The starting design is a 71-residue minibinder that lays its first and third helices against a glyoxalase from Bacteroidota.

Target sequence: MRPEIITQPSESVLESFQNQTLRPILKQQNELLLAIFRQYVSVRKGAFYKLSETEQLEYISHSVKRDMKFKHYLEGIIAGHFTLEEYQLFLENEEELTKRLINLLVQRLQSQLRLLTK

Starting binder: MKNYSLSEVLKFLDEKLDEVEDSDDDEEMEKIIEQVRVFKKSVPDETKRIIVENAIDMLEDRLEEKKKARQ

Predicted starting complex, target first:
Amino acid sequence: MRPEIITQPSESVLESFQNQTLRPILKQQNELLLAIFRQYVSVRKGAFYKLSETEQLEYISHSVKRDMKFKHYLEGIIAGHFTLEEYQLFLENEEELTKRLINLLVQRLQSQLRLLTK
Amino acid sequence: MKNYSLSEVLKFLDEKLDEVEDSDDDEEMEKIIEQVRVFKKSVPDETKRIIVENAIDMLEDRLEEKKKARQ
Repeated sequence: MRPEIITQPSESVLESFQNQTLRPILKQQNELLLAIFRQYVSVRKGAFYKLSETEQLEYISHSVKRDMKFKHYLEGIIAGHFTLEEYQLFLENEEELTKRLINLLVQRLQSQLRLLTK
Repeated sequence: MKNYSLSEVLKFLDEKLDEVEDSDDDEEMEKIIEQVRVFKKSVPDETKRIIVENAIDMLEDRLEEKKKARQ
């Protein structure tokens, strides 16, 4: 007797995509992402560099989450690395996977604060 | 003059970003942006003033985008 198939929660699908698609792309693009953030700060007159460490973390989170042009720019860069199948899977859960991507971007930049500071 | 924390500055800016995003009235959006310009003058810290200036630029760009979308 084979067991009945149990419906998997949407959280498992989101976690799988995050670990199999999003994290590998972010790791592969890490140097580009650092360069992009440095340019973002440079265009904005370098205020980031004059902030305390705690304020720098706030600045990163705010920039990625609330500067909509920057947010969409980063989303596009990452999505450009999807295969067609990955893009189709992304669209099936677009709202939740976008939230995960944005949080991963913030965490990745924040964890490398020392590489971002002069 | 109050020494605003970055969190306080960003909270104010986020409220105004939301207000401009939610508006379709050009005159109303101009008044919201003017509130941010007034707020900038009340921020004594030069670094935080630069951050407010950048947000003003962002809001002005958004207003122009919304105007063009209605043409």

On binder helix 1, L6 rests against target L51 and E55, S7 hydrogen-bonds to target E58, and L10 meets target H62. Binder D14 and D18 form salt bridges with target R66.

On helix 3, binder T47, I50 and I51 surround target A47, with I51 also reaching target L51 and Y59, while binder K48 pairs with target E55. Farther along, binder N54 engages target R44, binder M58 lies against target D67, and binder D61 and E65 pair with target K69.

All structures and effects on binding here are a model's estimates, not measurements. Each round makes substitutions in the parent, the best binder so far.

## Round 1: D18W + T47Y

Incorporating D18W + T47Y is predicted to reduce affinity sharply. Tryptophan removes a charge that pairs with target R66, and tyrosine puts a large ring where threonine fits against target A47, K50 and L51. Either could hurt, but the model cannot place this variant reliably, so its contacts are unknown.

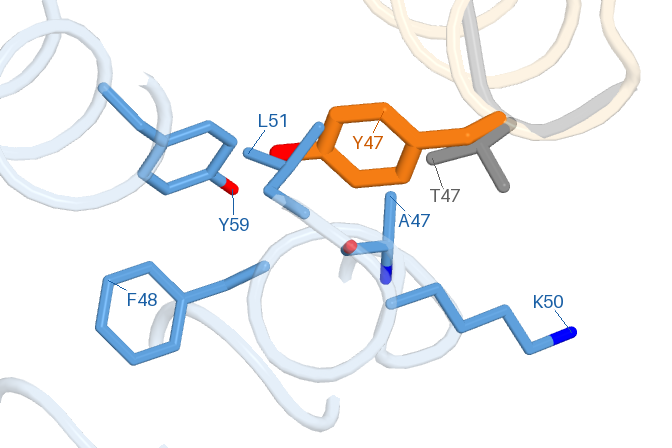
T47Y laid onto the parent's pose, with the old side chain gray, the new one orange and target A47, F48, K50, L51 and Y59 blue. Throughout, dashed lines are the polar contacts of just the one model drawn; some don't hold up in repeat predictions, and the text doesn't count them.

## Round 2: D14W + D18L + E53R + N54S

With D14W + D18L + E53R + N54S in place, the binder is expected to fall far short of the parent. No dependable pose emerges. The aspartates facing target R66 are gone, as is the asparagine that bonds to the backbone of target R44; binder E53 has no lasting contact to lose. Leaving the target arginine unpaired is one plausible cause.

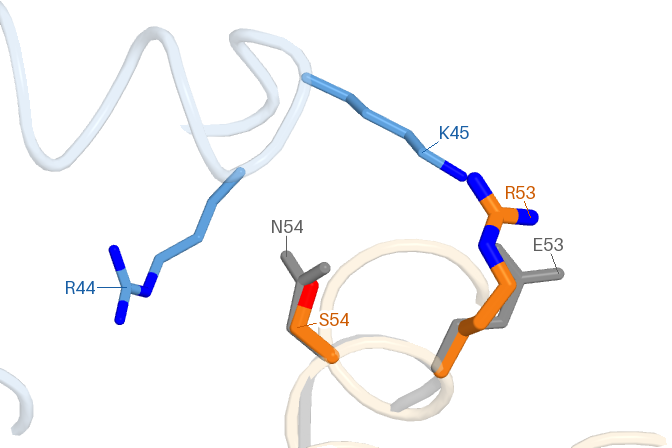
E53R and N54S overlaid on the parent's pose near target R44 and K45.

## Round 3: L6F + S7D

The model says L6F + S7D greatly weakens the interface. Phenylalanine keeps leucine's contacts and adds target E58 and Y59. However, aspartate replaces the hydrogen bond to target E58 with a nearby like charge, and binder K48 loses its bridge to target E55. These electrostatic costs may outweigh the extra packing.

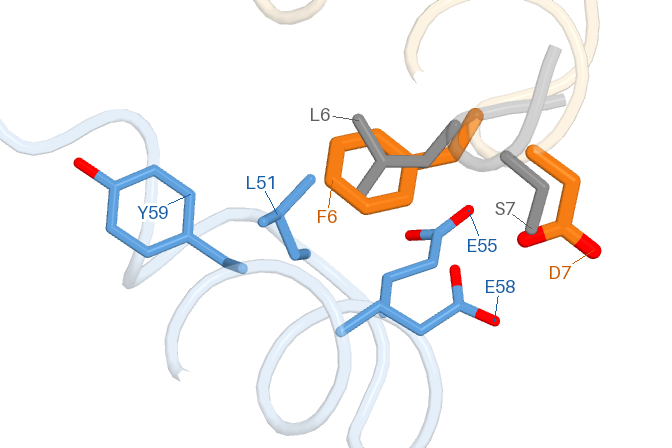
L6F + S7D beside target L51, E55, E58 and Y59.

## Round 4: S7H + N54E

For variant S7H + N54E, predicted affinity roughly matches the parent's. Histidine preserves the hydrogen bond to target E58, and glutamate stays against target R44 without the backbone bond. Binder L10 and L17 pick up target E58 and R66, respectively, while binder E65 loses its bridge to target K69. Gains and losses may cancel, and the substitutions are not kept.

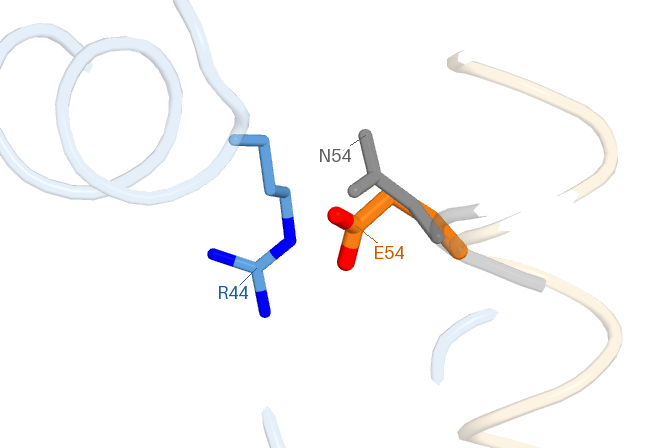
N54E beside target R44.

## Round 5: D14Y + T47D + K48Y + N54E

Introducing D14Y + T47D + K48Y + N54E is expected to cut affinity severely. The tyrosines remove charged partners of target R66 and E55, and aspartate brings a charge to the nonpolar patch at target A47 and L51. With no trustworthy pose, these remain suspects only. N54E, tolerated in round 4, seems a less likely cause.

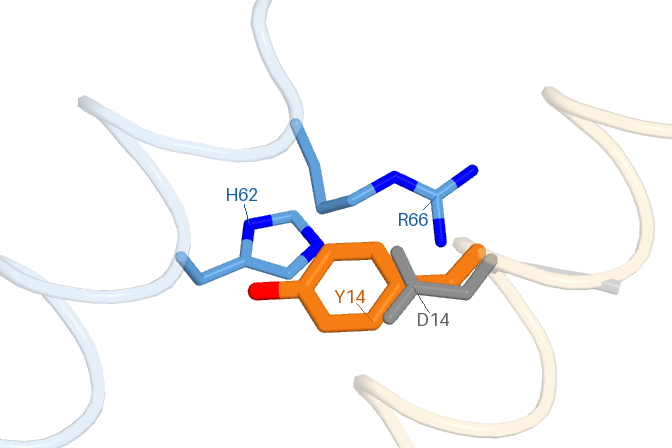
D14Y overlaid on the parent's pose near target H62 and R66.

## Round 6: N54L + E65D

With N54L + E65D in place, the modelled binder underperforms the parent. Leucine still touches target R44, but its side chain cannot hydrogen-bond, and the shorter acid at binder position 65 no longer holds target K69. Packing also thins elsewhere, which may contribute: binder I50 leaves target A47, and binder I51 leaves target L51 and Y59.

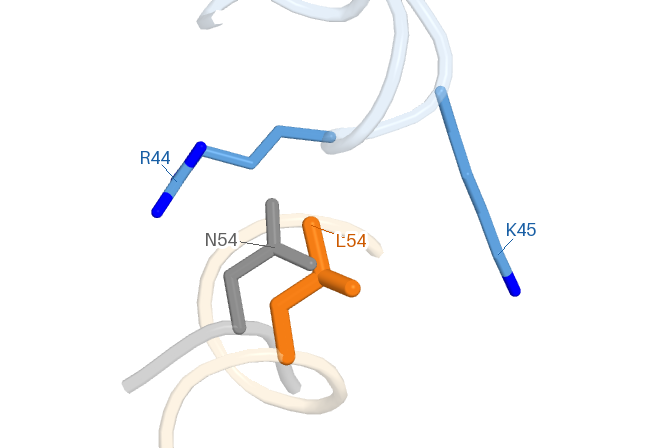
N54L beside target R44 and K45.

## Round 7: S7T + I51R + D61E + E65A

According to the model, S7T + I51R + D61E + E65A leaves a much weaker interface. Its geometry is uncertain. Arginine puts a long, charged side chain where isoleucine nestles among target A47, L51 and Y59, probably a costly place to bury charge. The acids facing target K69 and the serine facing target E58 also change, so blame cannot be assigned.

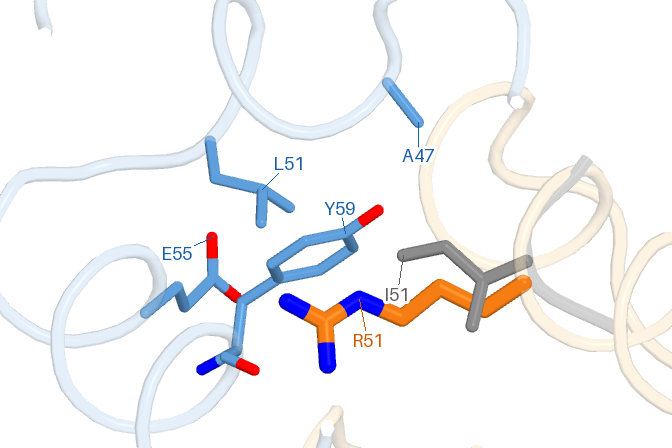
I51R overlaid on the parent's pose near target A47, L51, E55 and Y59.

## Round 8: K48Q + I51V

For variant K48Q + I51V, computed affinity drops far below the parent's. Neutral glutamine gives up the salt bridge to target E55. Valine, just one carbon smaller than isoleucine, loses target A47 and L51 and only grazes target Y59. The binder shifts, breaking its hydrogen bond to target R44 and its E65 bridge to target K69. Even modest substitutions can apparently unseat a helix.

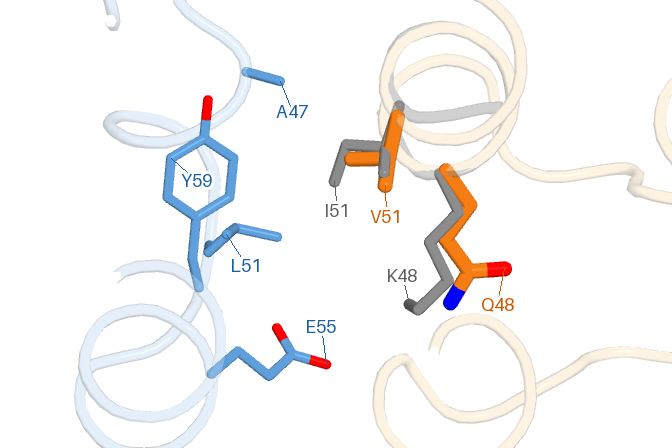
K48Q + I51V beside target A47, L51, E55 and Y59.

## Round 9: L6S + I51L

Incorporating L6S + I51L is predicted to lower affinity greatly. Serine gains a backbone hydrogen bond with target E55 but loses target L51, and the new leucine retains only target Y59. Binder T47 also leaves target L51, and binder K48 loses its salt bridge. Uncovering the target's nonpolar patch probably costs more than new packing elsewhere returns.

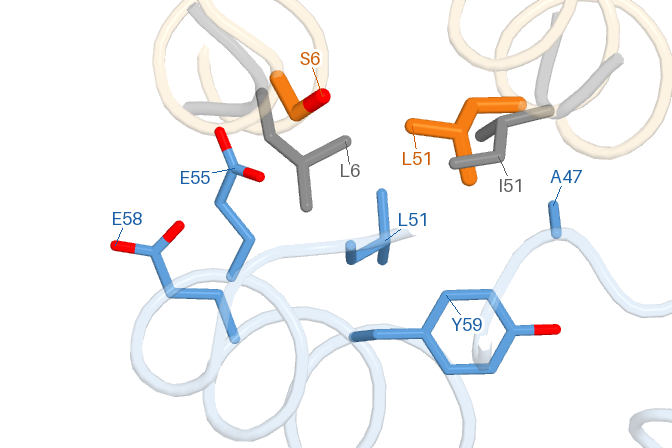
L6S + I51L beside target A47, L51, E55, E58 and Y59.

## Round 10: D14S + K68R

With D14S + K68R in place, predicted binding is far poorer than the parent's. The model settles on no clear arrangement. In the parent, binder K68 has no stable contact, whereas D14 hydrogen-bonds to target H62 and pairs with target R66. Short, neutral serine is therefore the likelier cause.

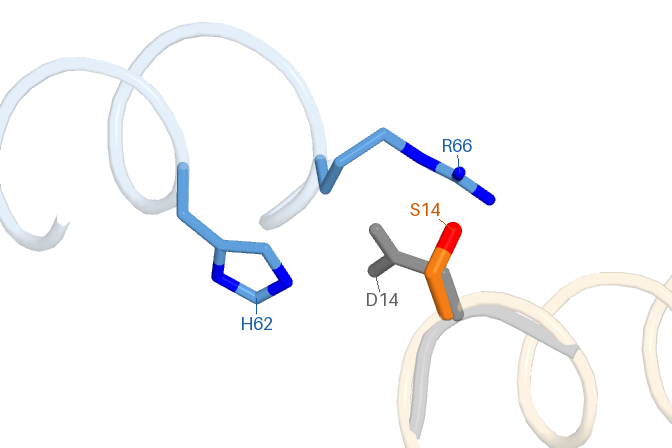
D14S overlaid on the parent's pose near target H62 and R66.

## Round 11: D18Y + K48S

The model says D18Y + K48S badly weakens the interface. Helix 1 loses a charged partner for target R66, and helix 3 loses its partner for target E55. The new contacts cannot be read reliably, but the result fits earlier setbacks involving these charges. The starting design remains the parent.

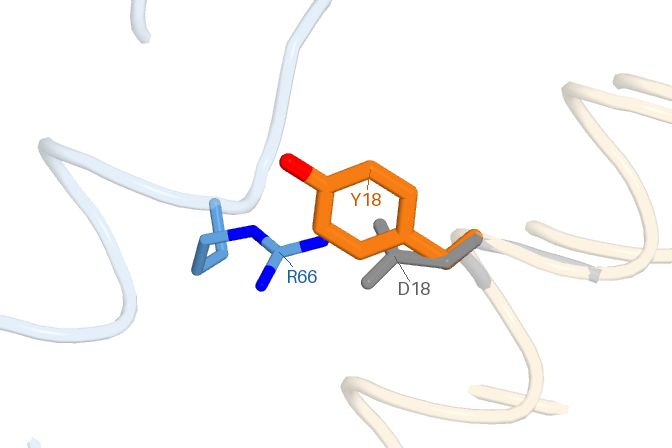
D18Y overlaid on the parent's pose near target R66.

## Round 12: D22A + R62Q

For variant D22A + R62Q, predicted affinity rises above the parent's. Neither position touches the target consistently, before or after. Binder L10 gains target E58, binder L17 gains target R66, and binder E65 loses its bridge to target K69. The same shifts accompany a neutral result in round 4, so contacts do not explain the gain. Alanine's preference for helices might help. Both substitutions carry forward.

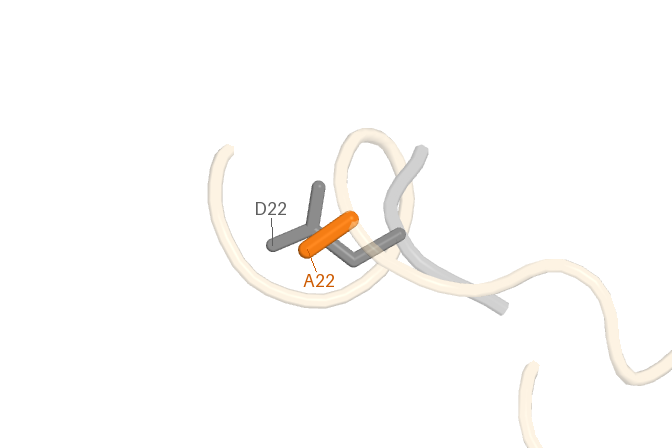
D22A, with no target residue near enough to draw.

## Round 13: L10Y + I50D

Adding L10Y + I50D is expected to boost affinity. Tyrosine keeps leucine's contacts with target E58 and H62 and extends to target Y59. Aspartate only brushes target K45 and A47, where isoleucine packs more fully, while binder N54 gains a hydrogen bond to target R44. The ring's broader coverage is a plausible source of the gain, though it is not tested alone. This variant becomes the parent.

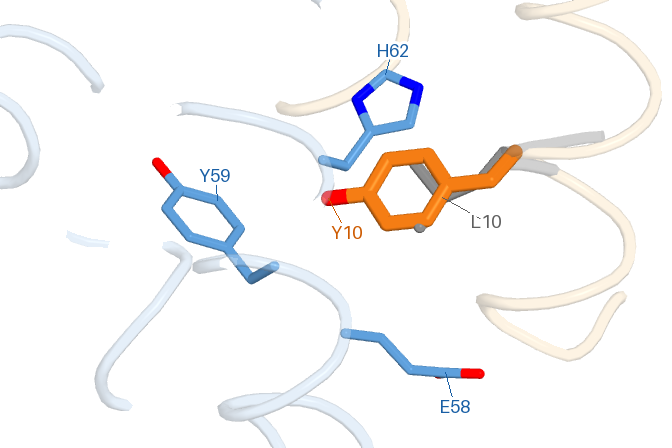
L10Y beside target E58, Y59 and H62.

## Round 14: K11R + E15K + N54D + A55G

With K11R + E15K + N54D + A55G in place, the design is predicted to outbind the parent. Binder positions 11, 15 and 55 make no persistent contact in either version. Aspartate stays against target R44 but loses the hydrogen bond. Its negative charge may suit that arginine, although no salt bridge appears and the contacts leave the gain unexplained. All four substitutions are kept.

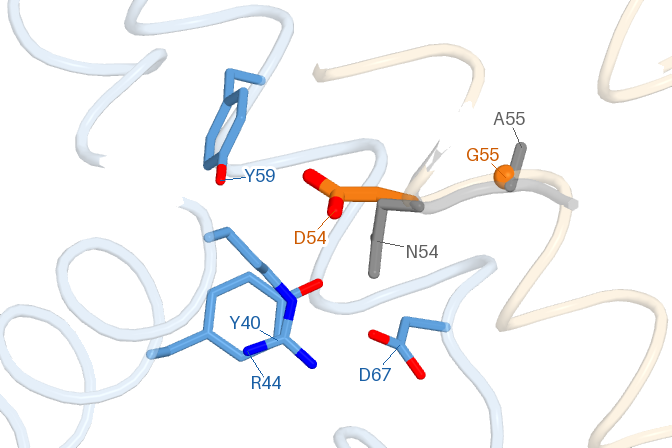
N54D and A55G with target Y40, R44, Y59 and D67.

## Round 15: L6N + S7G + Y10L + D54F

The model finds that L6N + S7G + Y10L + D54F greatly weakens the interface. Asparagine hydrogen-bonds to target E58, as glycine no longer does, but abandons target L51. Leucine gives up target Y59, binder K48 loses its salt bridge, and binder I51 leaves target A47. Phenylalanine lies against target R44 and K45, and binder D50 pairs with that lysine, but these gains apparently cannot compensate.

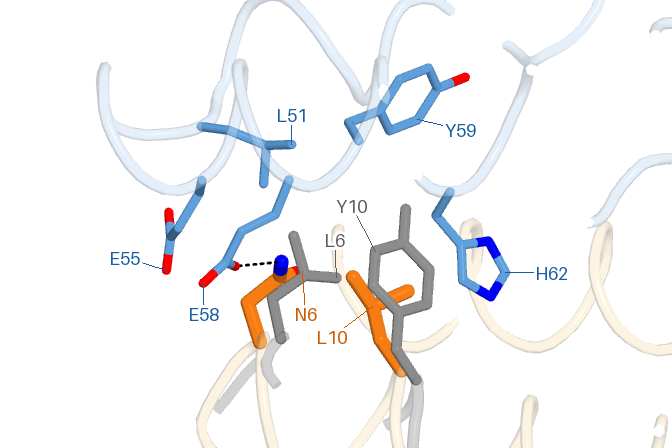
L6N and Y10L beside target L51, E55, E58, Y59 and H62.

## Round 16: L6M + L17I

For variant L6M + L17I, computed affinity decreases relative to the parent. Methionine still meets target L51 and E55, and isoleucine still meets target R66, so the contacts offer no explanation. Methionine's flexibility or isoleucine's weaker helix preference could be responsible.

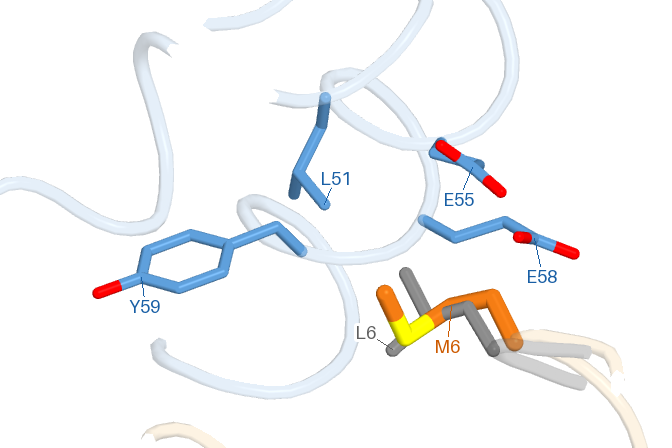
L6M beside target L51, E55, E58 and Y59.

## The resulting design

The best design comes from round 14 and is predicted to bind far better than the start, with a confidently modelled interface. It carries L10Y + K11R + E15K + D22A + I50D + N54D + A55G + R62Q.

Final binder: MKNYSLSEVYRFLDKKLDEVEASDDDEEMEKIIEQVRVFKKSVPDETKRDIVEDGIDMLEDQLEEKKKARQ

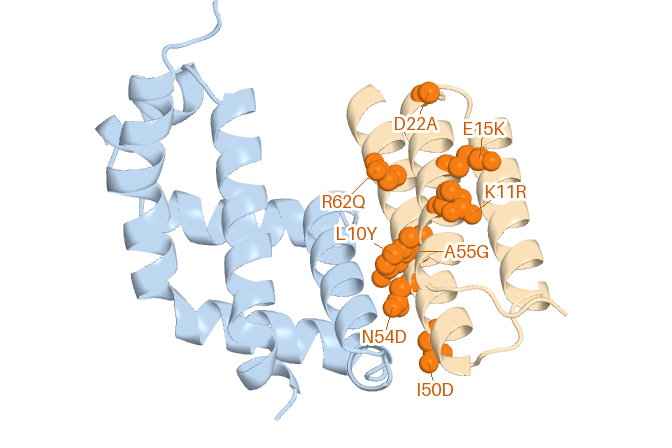
The final complex, with the target pale blue, the binder pale orange and side chains that differ from the start as orange spheres.

The predictions favor a close fit over target A47, L51 and Y59, supplied by binder L6, T47 and I51 and extended by tyrosine at position 10. Shape seems to matter as well as hydrophobicity, since even variants with similar nonpolar residues at 6 or 51 fare worse.

Around that patch, they favor complementary polar groups: aspartates at binder 14 and 18 for target R66, lysine at 48 for target E55, and a hydrogen-bond donor at 7 for target E58. Binder 54 accepts asparagine or an acid beside target R44, and binder L17 and M58 add packing. The isoleucine at binder 50 and the salt bridge from binder E65 appear dispensable.

The predictions argue against neutralizing binder 14, 18 or 48, placing an acid at 7, adding charge at 47 or 51, making 6 polar, or making 54 hydrophobic. Because every round combines substitutions, each of these preferences remains an inference.